The surface that the binder covered on pyridoxamine 5'-phosphate oxidase was a patch of aromatic and aliphatic side chains, drawn from strands, loops and helices and interspersed with charged and polar groups. The binder was a 72-residue minibinder. Every structure and binding effect described here was computed, not measured.

Target sequence: MKDNEKKELILNFIKKHTLAVLSTISSKSKPEAAVIEFSEKNNLELIFDTFKNFRKYNNLKGNNNVAVVIGWDKNITTQYEGIAVEINNRELTEYQKIHITKLPNAEKFLHMAGIKFFKIIPKWIRYSNLNTNPWEIIELSF

Starting binder: SEKFKKLLVRILKEKKVPESAVKFAKEHSDEIEEVVKEALKGKDFEENKDKVFEVAALYLFSEGILPPKFLK

Folding the sequences together gives this model.
Amino acid sequence: MKDNEKKELILNFIKKHTLAVLSTISSKSKPEAAVIEFSEKNNLELIFDTFKNFRKYNNLKGNNNVAVVIGWDKNITTQYEGIAVEINNRELTEYQKIHITKLPNAEKFLHMAGIKFFKIIPKWIRYSNLNTNPWEIIELSF
Amino acid sequence: SEKFKKLLVRILKEKKVPESAVKFAKEHSDEIEEVVKEALKGKDFEENKDKVFEVAALYLFSEGILPPKFLK
């Protein structure tokens, strides 16, 4: 399978999900995981928001390496590793529009002081569909 | 503050938040109050109870204590 076909397959899968597990690293070098509501760009970047002073925000300010799991039931799992970057420039409006299109309920937070938006830039993704024989295992490195 | 904690509990019960999540919120009310104070930029909490709820619900969801249906 060519890389563009792999990207399309993965993109179509993650578009069907609004929840992911985000793993971050605390200041004590311990992993912490939490559910996030997320959206995506066609380039497989992920988007999420958080208030500053939430645990995930504090963790990301100290260490921006993340692991994400998307869709873990029905024998299909996507594992996604990357870096989380706070969006604080002119790109913010574009990313917010994408996020709210998928998650309209997030609009109420856009203008609250302390709300922060992050993008996750992928380094590696594995999509595993174990419903077939042979299994459908797709990997991308970025 | 005790005043915020009482208000928070009242708001959460009015929105039918499960009792276990209300207990968690009571135990973490200082953290929730800090975020609410900033988000409301000094506006009165009693007059802005819907926004107090929205911020608190996001905190509880982020901690895994409240399902996403409460964010709608």

In the starting model, the binder's second and third helices lay across the target's F51, F54, F109 and M112. Binder E38 and E63 formed salt bridges with target K52 and R55, respectively. Binder F61 rested on the target's V35, I36 and E37, and the binder's C-terminal loop reached target L19, N105 and K108. Each candidate carried one or two swaps and was compared with the parent, the best design up to that point.

With A39→L and P68→A both present, the binder's hold on the target was predicted to loosen sharply. Binder A39, in the second helix, had sat against target F51 and M112, while P68, in the C-terminal loop, had touched target L19. The candidate could not be placed reliably on the target, so there were no new contacts to read. Leucine may have crowded the site, or losing proline may have slackened the loop, but the effects could not be separated.

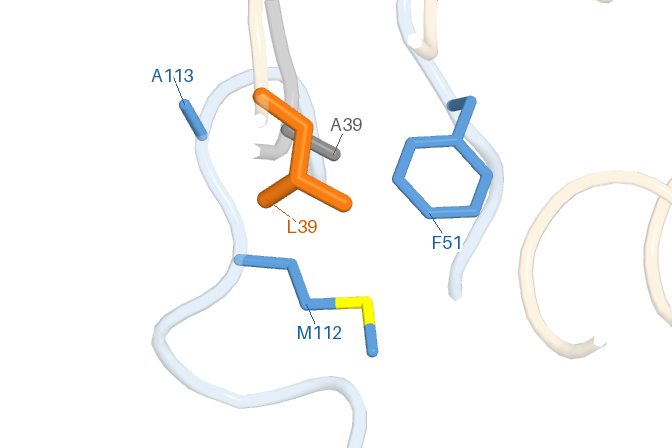
The binder's A39→L swap beside target F51, M112 and A113, with the old side chain gray, the new one orange and the target's residues blue. The close-ups each come from a single predicted structure, whose polar contacts are dashed; the text goes by what most predictions agree on, which may be fewer bonds.

Owing to E54→Y, in the third helix, the modelled complex weakened greatly. The glutamate had lain against target K108 and F109. Tyrosine kept those contacts and added a hydrogen bond to K108, but the backbone hydrogen bond between binder L71 and that same lysine disappeared. The bulky ring may have disturbed the seating of the binder's tail, and the parent stayed as it was.

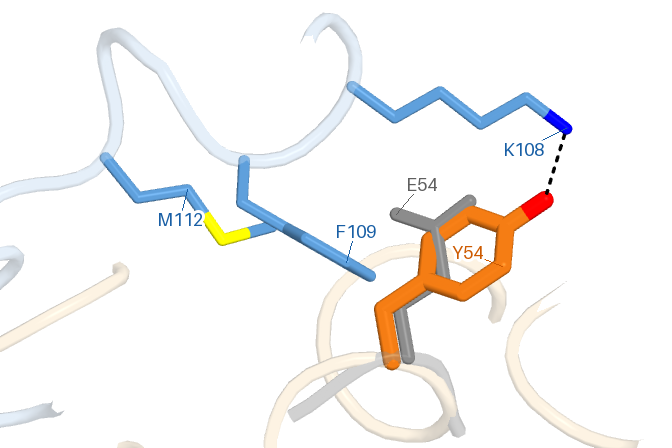
The binder's E54→Y swap with target K108, F109 and M112.

In silico, V35→T raised the expected affinity for the target. This valine, in the binder's second helix, had touched target F51 and F54. Threonine kept F51, gave up F54 and made a hydrogen bond to target N53. It has nearly the shape of valine, with a hydroxyl in place of one methyl, which plausibly suited a spot where an aromatic surface met a polar loop residue. This candidate became the parent.

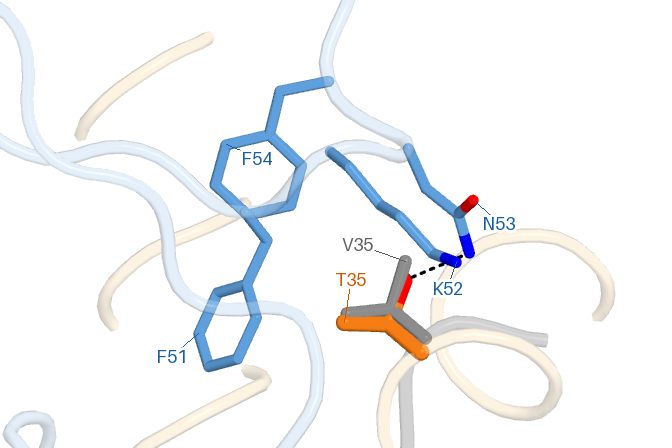
The binder's V35→T swap with target F51, K52, N53 and F54.

Once L58→K was added, the predicted hold tightened. The leucine, in the third helix, had nestled among target F51, F54 and F109. Lysine lost F54 but still lay along F51 and F109, and it formed a salt bridge with target D49. Its methylene chain apparently did much of the leucine's job while delivering a positive charge to an acid beside the hydrophobic patch. K58 was carried forward with T35.

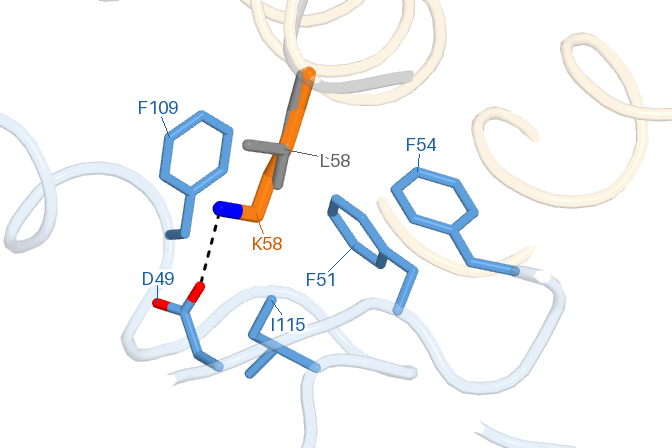
The binder's L58→K swap with target D49, F51, F54, F109 and I115.

With T35→L, the computed complex became much weaker. Threonine's contact with target F51 and its hydrogen bond to N53 both went, and leucine touched only F54. Elsewhere, binder K58 picked up target I115, and binder S62 regained a hydrogen bond to target K56 seen in the starting model, but these did not compensate. Since threonine had also beaten valine, the position seemed to favor a compact side chain able to hydrogen-bond, and T35 stayed.

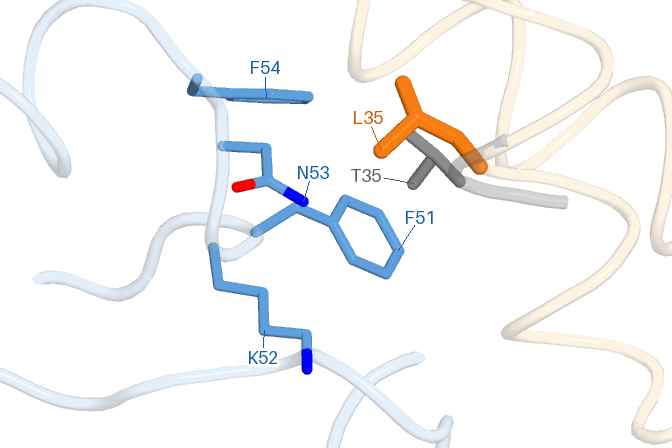
The binder's T35→L swap with target F51, K52, N53 and F54.

E34→Q left the predicted affinity about where it was. The glutamate, in the second helix, only grazed target N53, and glutamine did the same. The charge had no evident partner on the target, so removing it probably mattered little. The parent was retained.

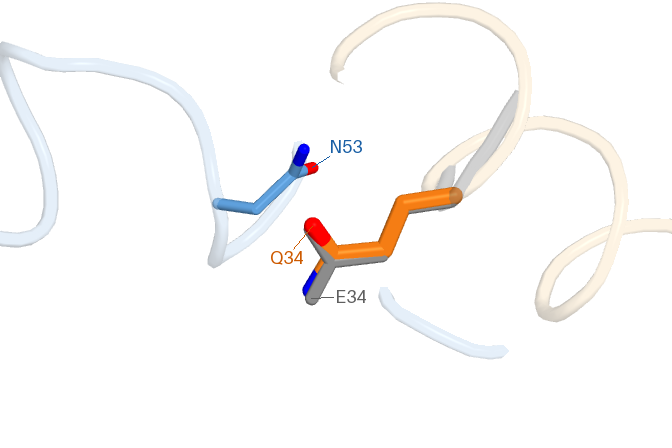
The binder's E34→Q swap near target N53.

With V36→A in place, the binder was expected to hold about as well as before. Neither side chain at this second-helix position made lasting contact with the target. Binder V55 did lose its contact with target M112, without any apparent cost, and the swap was not kept.

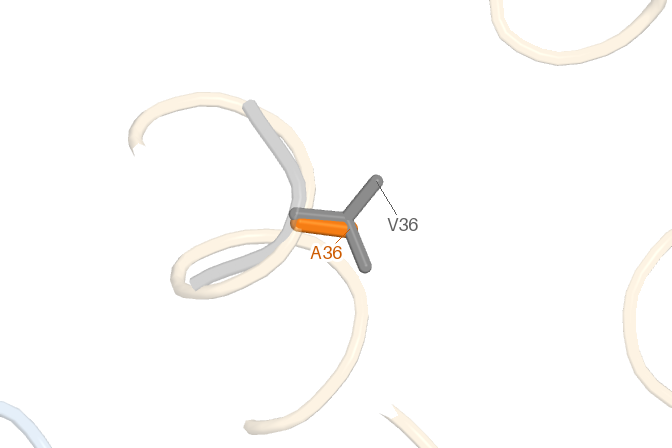
The binder's V36→A swap, with no target residue close enough to be drawn.

After E31→Q, the modelled complex remained about as stable as the parent's. The glutamate, also in the second helix, had merely brushed target N53, whereas glutamine made a hydrogen bond to its backbone. Such a bond at the rim may do little more than replace one to water. The parent kept E31.

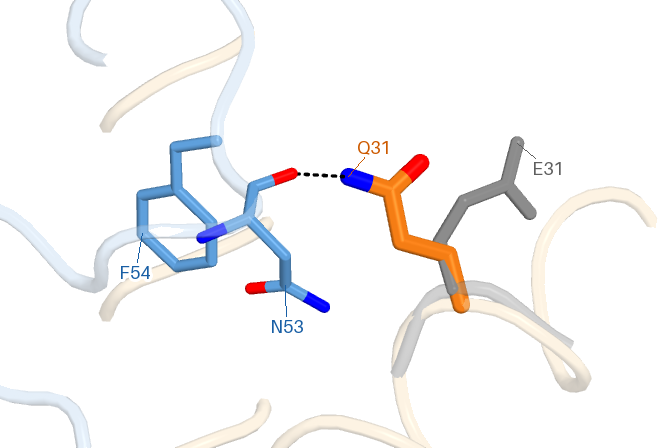
The binder's E31→Q swap with target N53 and F54.

In silico, E34→P did not appreciably alter affinity. The glutamate's faint contact with target N53 vanished, and proline found no steady partner. Proline often disrupts a helix, so its tolerance here was notable, though the contacts did not explain it. The parent was unchanged.

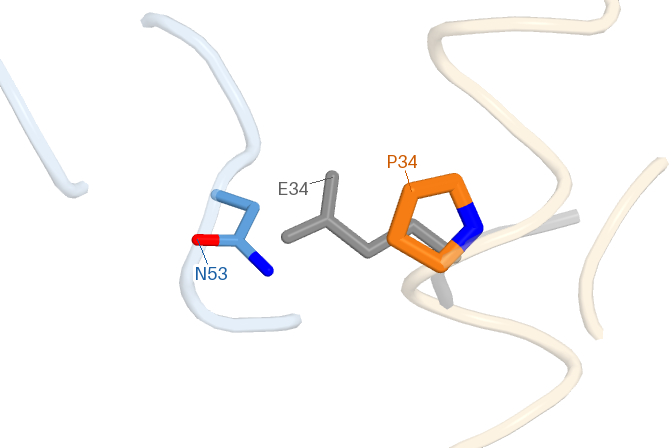
The binder's E34→P swap near target N53.

With Y59→L, the predicted hold loosened dramatically. Tyrosine, in the third helix, had leaned on target F54, and leucine still did, while binder S62 gained the hydrogen bond to target K56. Those contacts did not account for the drop. Perhaps the broad aromatic ring covered F54 better, or supported the binder's own fold. Y59 was retained.

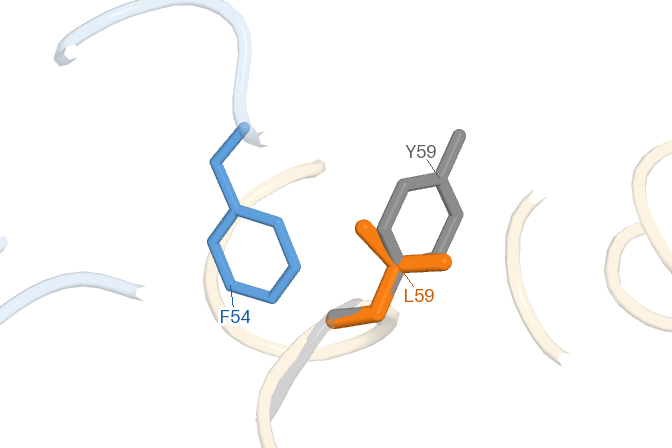
The binder's Y59→L swap against target F54.

Owing to the combination of A39→Q and K72→V, the computed complex weakened severely. Alanine had touched target M112 in this parent, and glutamine also reached A113 and hydrogen-bonded to its backbone. At the C-terminus, valine preserved the lysine's contact with target N105 and backbone hydrogen bond to K108.

The surroundings changed more. Binder K41 lost target A113, and binder V55 lost F51 and M112, although binder E54 gained M112 and S62 bonded to target K56. This suggested that the larger residue at 39 had displaced its neighbors, but the lost terminal lysine could also have contributed. Neither swap was kept.

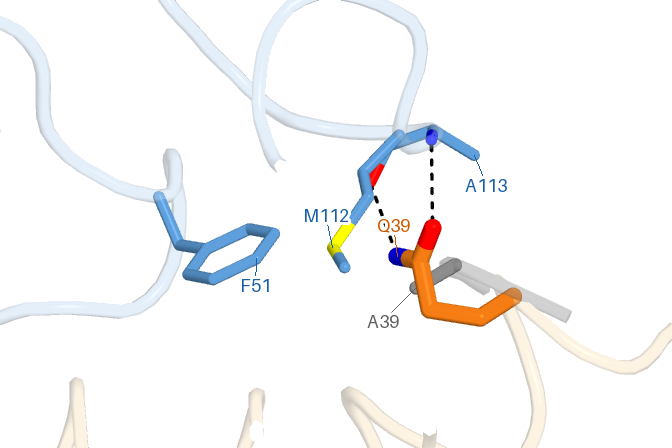
The binder's A39→Q swap with target F51, M112 and A113.

On its own, A39→I lowered the predicted affinity. Isoleucine reached target F51 and A113 as well as the M112 that alanine had touched, and binder E54 gained M112. However, binder K41 came away from A113, and binder K51 and V55 from M112. Here the cost belonged to position 39 alone, and it fitted the leucine and glutamine candidates: extra bulk seemed to prop the binder off this target loop. Alanine stayed.

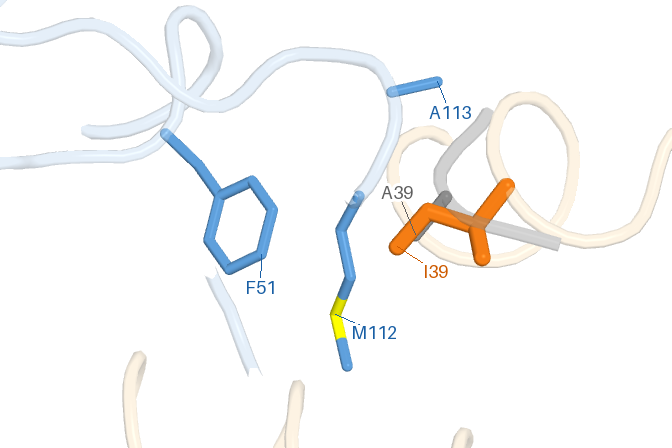
The binder's A39→I swap with target F51, M112 and A113.

With P68→H, the binder's hold was predicted to remain much the same. Histidine kept proline's contact with target L19 and also met target E37, making a hydrogen bond to it, while binder E54 formed a salt bridge with target K108. Against that, binder F61 lost target I36 and E37, and L71 lost its backbone bond to K108. Gains and losses apparently cancelled, so the parent stood, but proline was evidently not essential.

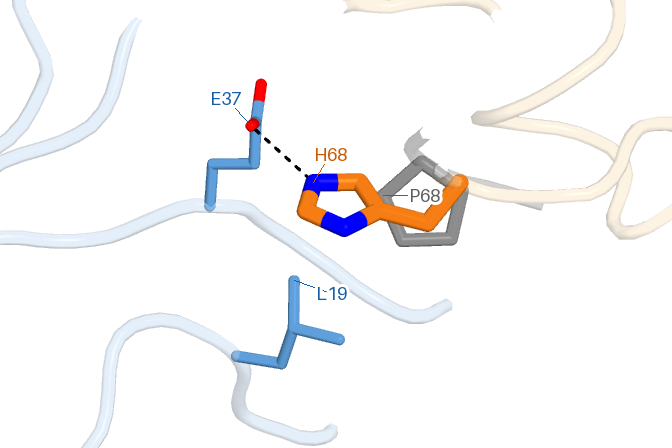
The binder's P68→H swap with target L19 and E37.

E54→Q left the modelled complex essentially as strong as before. Glutamine lay against target K108 and F109 just as glutamate had. Despite the nearby lysine, the negative charge appeared dispensable, which pointed to size or shape as tyrosine's likelier problem. The swap was not adopted.

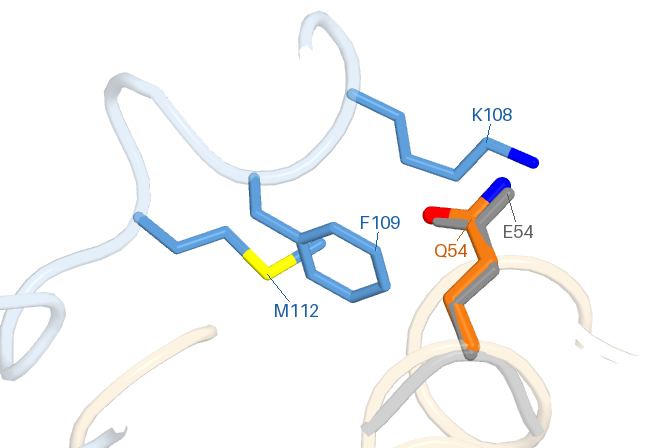
The binder's E54→Q swap with target K108, F109 and M112.

In silico, E54→A and P68→V together raised the expected affinity. Alanine gave up the glutamate's contact with target K108 but kept F109, while valine held on to target L19 and added E37. Binder K72 lost its backbone hydrogen bond to K108. A small residue at 54 may have eased the fit, consistent with the tyrosine and glutamine results, or valine may have seated the tail better. Neither was tested alone, so the credit went to the pair, and both entered the parent.

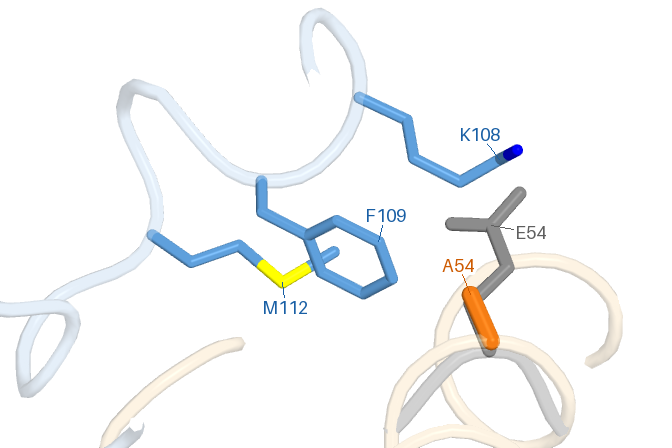
The binder's E54→A swap with target K108, F109 and M112.

With E34→A on that parent, the predicted hold scarcely changed. Alanine, like glutamate, only skimmed target N53. As with glutamine and proline, the side chain here seemed to matter little to the interface, and E34 stayed.

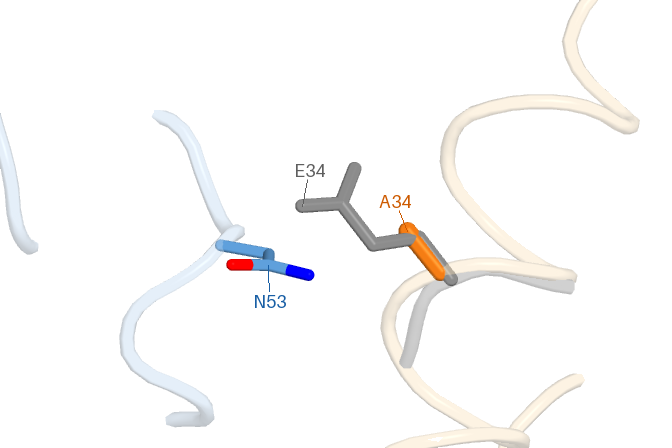
The binder's E34→A swap near target N53.

The best design overall therefore carried V35→T, L58→K, E54→A and P68→V. It was predicted to bind far better than the starting design, and its interface was modelled with confidence. In that model, binder L71 made backbone hydrogen bonds to target N105 and K108, and binder K72 formed a salt bridge with target E37.

Final binder: SEKFKKLLVRILKEKKVPESAVKFAKEHSDEIEETVKEALKGKDFEENKDKVFAVAAKYLFSEGILPVKFLK

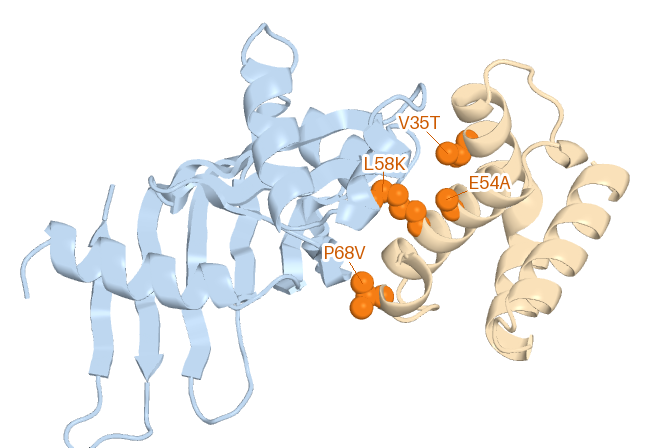
The whole final complex, with the target pale blue, the binder pale orange and the side chains that differ from the start as orange spheres.

What the predictions favored against this target was close coverage of its F51, F54, F109 and M112, with polar groups placed to meet partners at the edges. On the binder, that meant a compact hydrogen-bonding threonine at 35 for target N53, a lysine at 58 running past the aromatic rings to target D49, a small alanine at 39 against target M112, and tyrosine at 59 against target F54. Alanine at 54 and valine at 68 were favored as a pair. Binder V55 and F61 supplied further nonpolar contact, and E38 and E63 kept their salt bridges to target K52 and R55, though none of these was varied. Binder positions 31, 34 and 36 tolerated the swaps tried.

The predictions argued against added bulk at binder positions 35, 39 and 54, and against trading the aromatic ring at 59 for leucine. They also gave no reason to pursue a new hydrogen bond for its own sake, since several appeared in candidates that were computed to bind no better, or much worse, than the parent.